A phenylalanine stands at the heart of this site, with side chains from both the first and second helices of the starting binder gathered around its ring. It belongs to the target, a Pseudomonas protein containing an antitoxin Xre/MbcA/ParS toxin-binding domain. The binder is a 79-residue, three-helix miniprotein. Every structure and every effect on binding described here comes from computer prediction, not measurement.

Target: MYIIRYALEGFDLRDVVNMISTSELYRESELVQLITGRSVRTVRRLLNSDEPTRLSRQQSMIAFQYAHTLESAIEVFHDQSSAEEWLNKATKWLNGYRPVALIESSLGYQSVDAYLHRIKYGVYQ

Starting binder: SEEKKEFIRYILEVIRRLLEKAIRENDKARAAWVKIMQGYIAMLLEEAKEEEGRETPEIKEMRKVLNELVEEYEKAFLS

The phenylalanine is target F64. Farther along its helix lie H68, E71 and E75, while R57 sits in the other direction. All replacements are in the binder, and each mutant is built on and compared with the incumbent, the best design so far.

## Mutant 1

Q: Does V14F+K35Y represent a predicted improvement in binding?

A: Yes, an improvement. On binder helix 1, V14 only grazes target H68, whereas F14 lies against H68, E71 and S72. On helix 2, Y35 gives up the lysine's salt bridge to target D15 but still touches D15 and Y2, and adds Y6. Smaller contacts shift elsewhere. The rings plausibly cover more surface, though neither can be credited alone. This mutant becomes the incumbent.

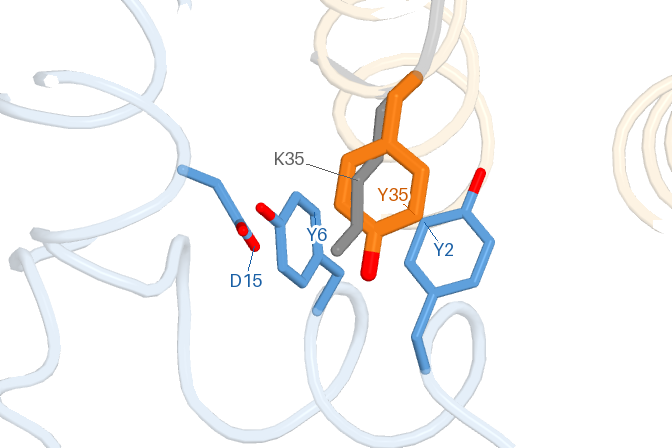
K35Y beside target Y2, Y6 and D15, with the old side chain gray, the new one orange and target residues blue. Dashes in these pictures mark polar contacts in a single prediction; some don't hold up in repeat predictions, and the text doesn't count them.

## Mutant 2

Q: How would you characterise the predicted outcome of W33R?

A: Improved binding. The helix 2 tryptophan rests on target M19, S23, Y26, A67, L70 and E71 and hydrogen-bonds to T22. Arginine loses S23 and Y26, keeps the rest, and adds a hydrogen bond to Q80 and a salt bridge to E71. It probably suits this greasy patch with a polar rim because its stem can pack while its charged tip finds partners. W33R is carried forward, making V14F+K35Y+W33R the incumbent.

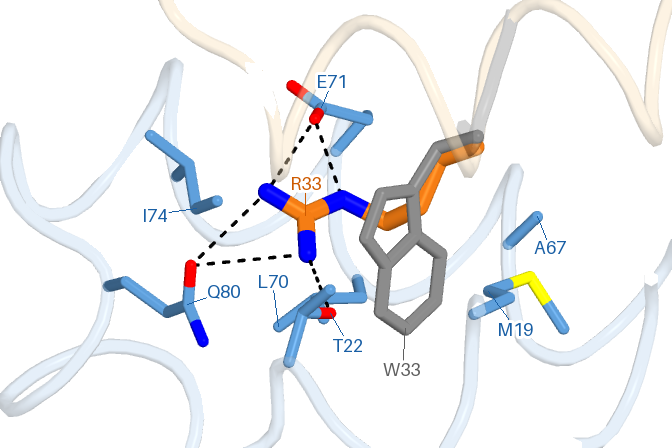
W33R among target M19, T22, A67, L70, E71, I74 and Q80.

## Mutant 3

Q: Would you expect L18I+L44Q to loosen the binder's hold?

A: No, the predicted hold is unchanged. On helix 1, I18 keeps the leucine's contact with target E71 and adds E75. On helix 2, Q44 loses a faint touch on target R57. Binder K21 gains a salt bridge to E75 while binder Y40 leaves R57, so gains and losses may cancel. The incumbent stays.

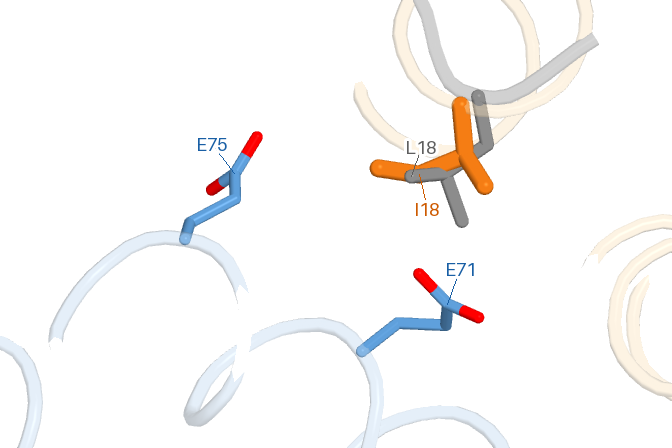
L18I beside target E71 and E75.

## Mutant 4

Q: How does Y10F compare with the incumbent in predicted binding?

A: It probably matches it. Y10, on helix 1, leans on target H68 and hydrogen-bonds to H117. Phenylalanine lacks the hydroxyl for that bond and only brushes H68. Both contacts appear dispensable, and the replacement is not kept.

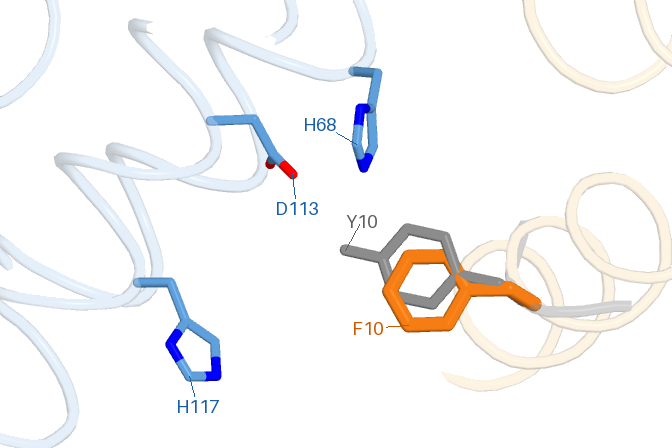
Y10F near target H68, D113 and H117.

## Mutant 5

Q: Up, down or flat: how does L18K affect predicted binding?

A: Flat. Where leucine simply touches target E71, lysine forms salt bridges with E71 and E75, while binder F14 slips off E75. Binder arginines already pair with both glutamates, which may leave another positive charge little to add.

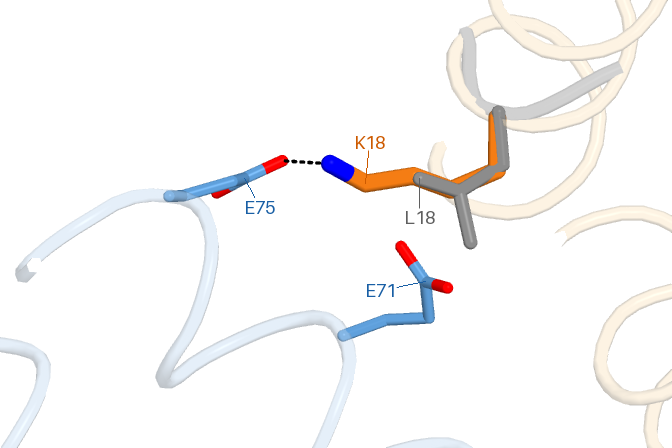
L18K with target E71 and E75.

## Mutant 6

Q: Does L18K+R30N improve predicted binding?

A: No, it is neither better nor worse. N30, on helix 2, still touches target E71 but lacks the arginine's salt bridge. K18 forms one there and also contacts E75. The lysine might be compensating, or the bridge from position 30 might be unnecessary; this pair cannot tell us which.

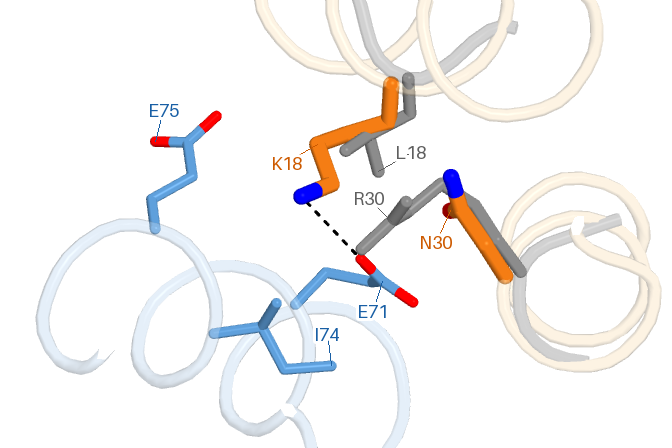
L18K+R30N near target E71, I74 and E75.

## Mutant 7

Q: What is the predicted binding outcome of L44M?

A: Unchanged binding. L44 hardly reaches target R57, and the more flexible methionine finds no lasting partner. The position seems too peripheral for this hydrophobic exchange to matter.

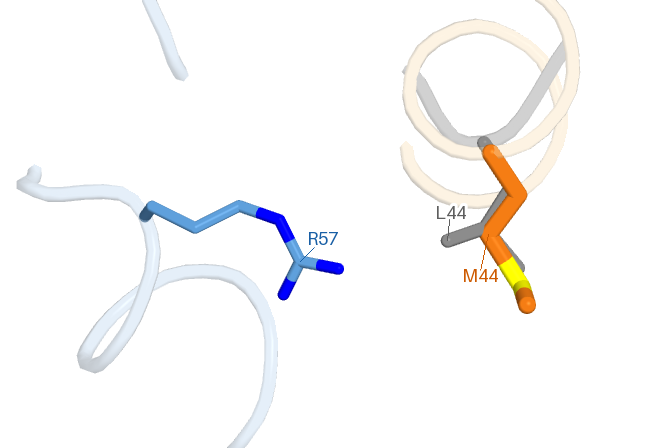
L44M near target R57.

## Mutant 8

Q: Would you expect R17V to weaken the binder's grip?

A: No, the modelled grip stays about the same. Short, uncharged valine cannot maintain the salt bridge from helix 1 to target E75, and binder F14 loses E75 too. Exposed ion pairs compete with water, which may explain why this one is expendable.

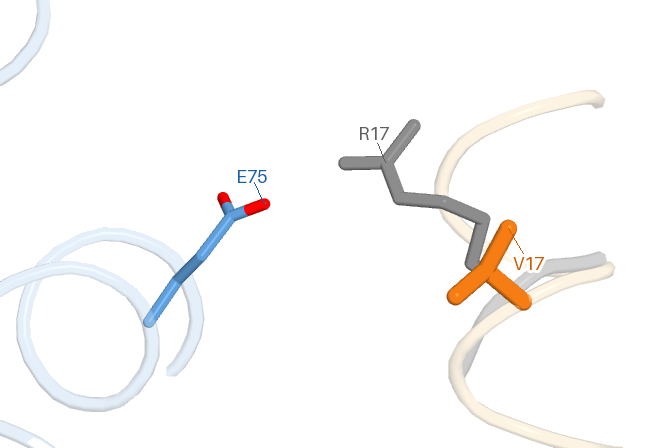
R17V opposite target E75.

## Mutant 9

Q: How does R30I measure up against the incumbent?

A: It probably matches it in predicted binding. Isoleucine keeps the contact with target E71 without the salt bridge, and binder Y10 picks up a hydrogen bond to target D113. No lysine is added this time, so the charge at 30 looks optional, perhaps because binder R33 also pairs with E71.

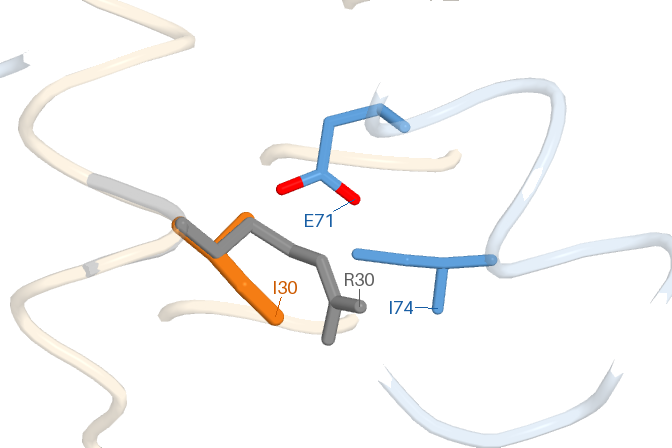
R30I beside target E71 and I74.

## Mutant 10

Q: Does A32L move predicted binding up or down, or leave it flat?

A: Flat. The helix 2 alanine touches target M19, and leucine extends to N18 as well. There is room for a larger side chain, but covering a polar asparagine with hydrocarbon apparently earns little.

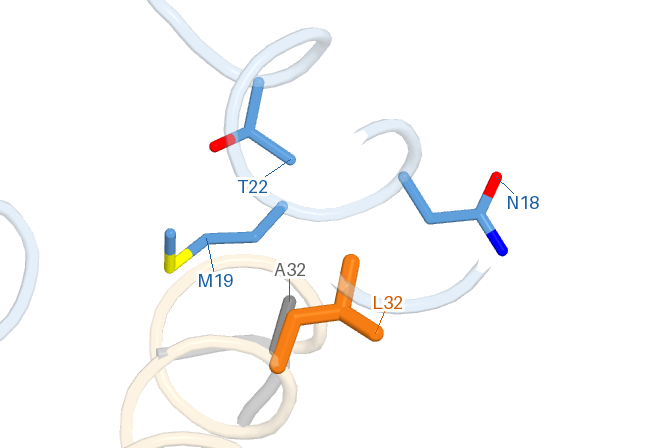
A32L against target N18, M19 and T22.

## Mutant 11

Q: Is Y35L+L44I a predicted improvement?

A: No, it is neither better nor worse. L35 sits against target Y2 and D15 as the tyrosine does, and I44 stays as marginal to target R57 as the leucine. Position 35 seems not to require an aromatic ring.

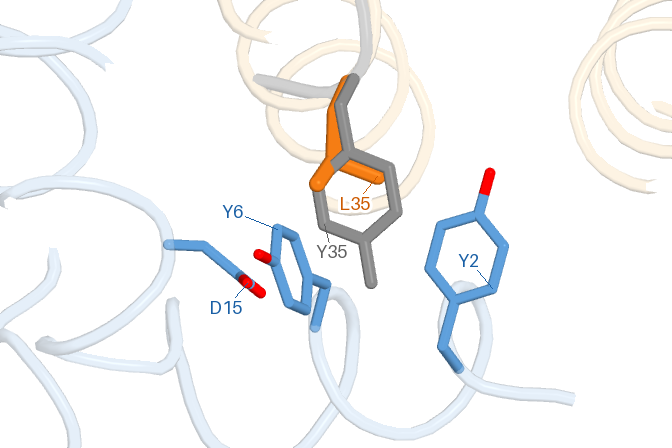
Y35L beside target Y2, Y6 and D15.

## Mutant 12

Q: How would you describe the computed effect of R30M?

A: Unchanged binding. Methionine imitates the arginine's stem, resting on target E71 with no salt bridge. Asparagine and isoleucine also keep that contact, so the position appears to accept quite different shapes and polarities.

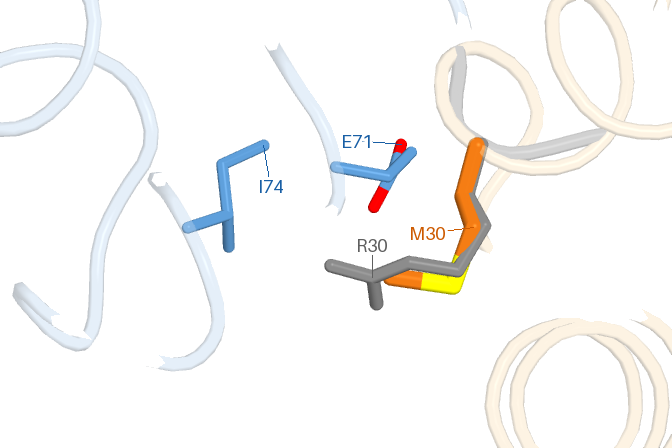
R30M next to target E71 and I74.

## Mutant 13

Q: Should R17Q be expected to loosen the hold?

A: No, the predicted hold is unchanged. Glutamine could hydrogen-bond to target E75, yet it makes no steady contact once the salt bridge is gone. As with valine, binder F14 also leaves E75, suggesting that this glutamate contributes little.

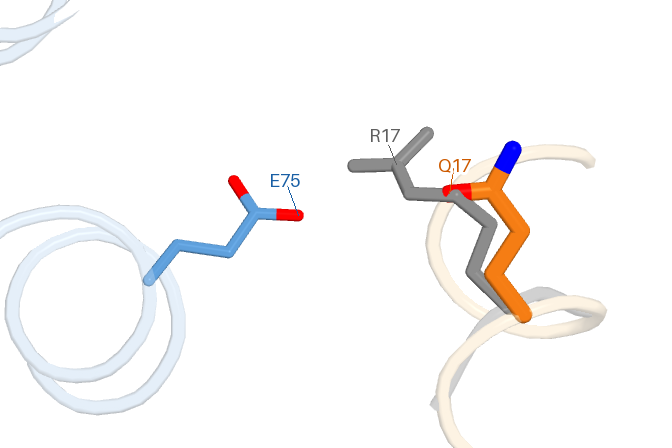
R17Q facing target E75.

## Mutant 14

Q: How does F14L fare against the incumbent?

A: Its predicted binding is probably a match. The ring spans target H68, E71, S72 and E75, whereas leucine just skims H68, and binder R33 loses its hydrogen bond to target T22. The contacts do not explain why this costs so little. It is a reason not to credit F14 alone for the gain in mutant 1.

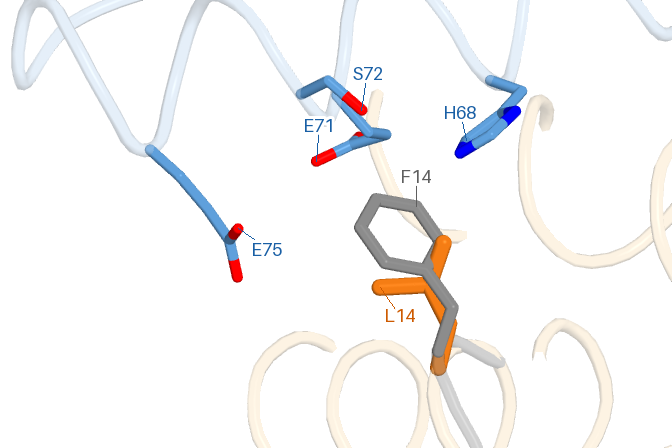
F14L near target H68, E71, S72 and E75.

## Mutant 15

Q: Up, down or flat: what is predicted for F14K+E46G?

A: Flat. K14 trades the ring's broad coverage for hydrogen bonds to target H68 and S72, still lying against H68. On helix 2, G46 loses the glutamate's contact with target A7. Glycine generally destabilises helices, but the pair shows no clear penalty.

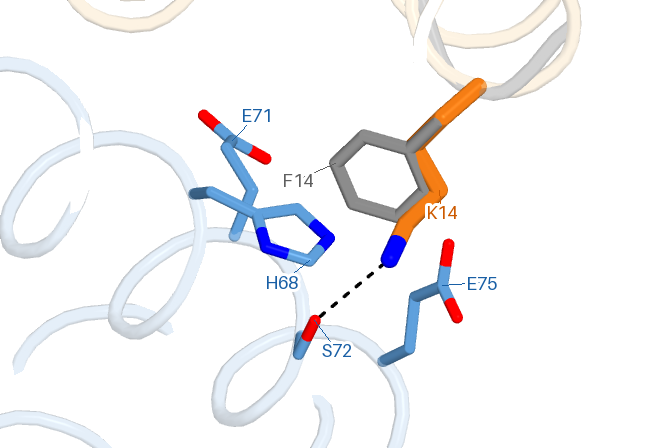
F14K beside target H68, E71, S72 and E75.

## Mutant 16

Q: Does A42I+E47D represent better predicted binding?

A: No, neither better nor worse. On helix 2, I42 adds target A7 to the alanine's contact with I3, and the shorter D47 preserves the salt bridge to target R57. Binder Y40 loses its contacts with R57, possibly offsetting the extra hydrophobic packing.

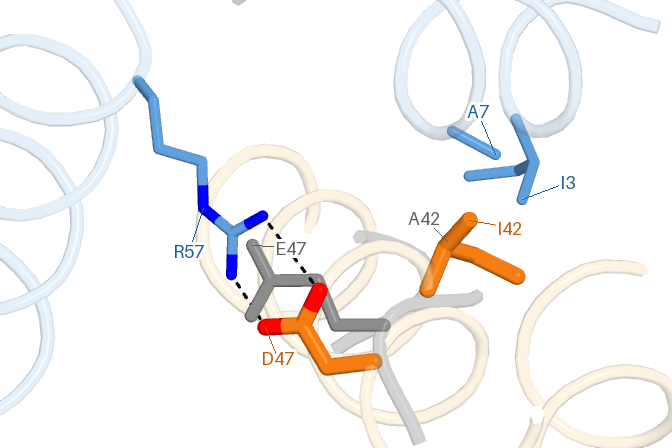
A42I+E47D with target I3, A7 and R57.

## Mutant 17

Q: What binding outcome is predicted for Y10R+R30K?

A: Unchanged binding. R10 abandons target H68 and H117 for a salt bridge with D113. K30 keeps the bridge to target E71 but packs less closely than arginine. Both positions again look tolerant.

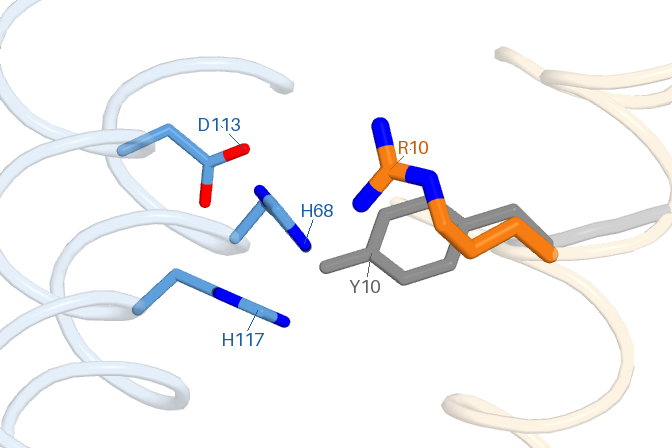
Y10R near target H68, D113 and H117.

## Mutant 18

Q: Would you expect L44Q alone to loosen the binder's hold?

A: No, the modelled hold is unchanged. Glutamine loses the leucine's glancing contact with target R57. Binder Y40 also lets go of R57, as in mutant 3, so that shift probably follows from Q44 and seems to cost little.

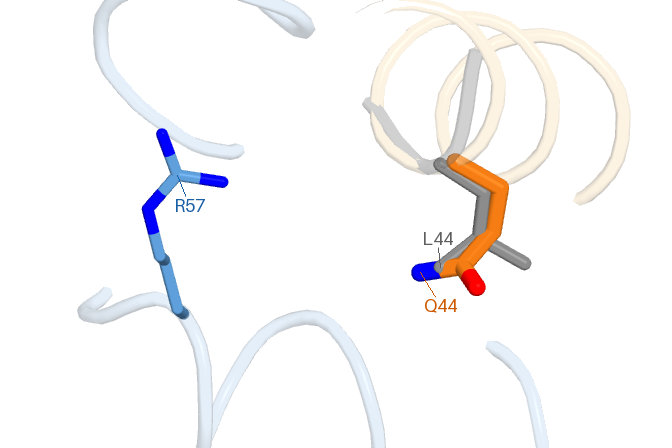
L44Q near target R57.

## Mutant 19

Q: How does L18V+Q38E compare with the incumbent?

A: It probably matches it in predicted binding. V18 still touches target E71, and on helix 2, E38 retains the glutamine's hydrogen bond to target Y2. Either an amide or a carboxylate can accept such a bond, so the exchange is plausibly conservative here.

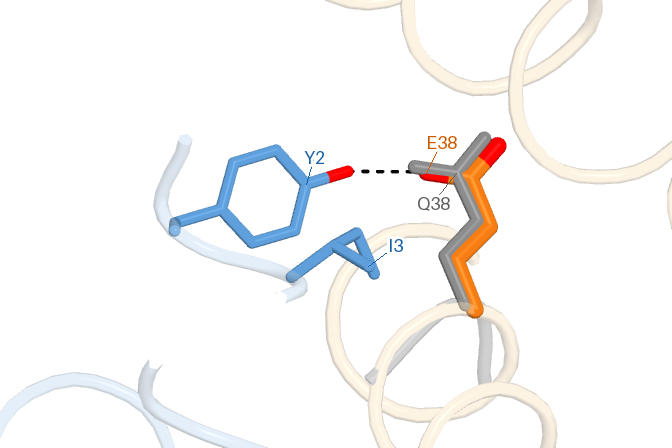
Q38E beside target Y2 and I3.

## The best design

The best design is mutant 2, carrying V14F+K35Y+W33R. Its predicted binding is far better than that of the start, and its interface is modelled with confidence.

Final binder: SEEKKEFIRYILEFIRRLLEKAIRENDKARAARVYIMQGYIAMLLEEAKEEEGRETPEIKEMRKVLNELVEEYEKAFLS

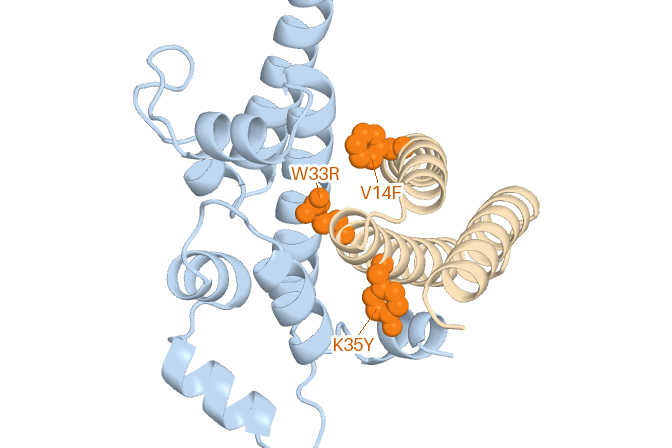
The whole final complex, with the target pale blue, the binder pale orange and side chains that differ from the start as orange spheres.

## What this target wants

The modelled interface rests on a largely hydrophobic core. Binder F7, I11, M37 and Y40 surround target F64, I36 lies among target F11, V16, M19 and A63, and M43 covers target F11 and S60. None of these is replaced here, so their importance is inferred from structure alone.

The clearest predicted preference is for arginine over tryptophan at binder position 33, where it packs on target M19, A67 and L70 while bonding to T22, Q80 and E71. The predictions also favor F14 with Y35 over the starting valine and lysine, although leucine is tolerated at either position and lysine at 14. Binder positions 10, 17, 18, 30 and 44 accept varied side chains.

No mutant is predicted to be clearly worse than its incumbent, so there is little to forbid. Binder K4 lies near target R57, a pairing of like charges whose cost is untested. Chiefly, avoid counting on extra salt bridges or bulk at the rim: the predictions favor them no more than the side chains already there.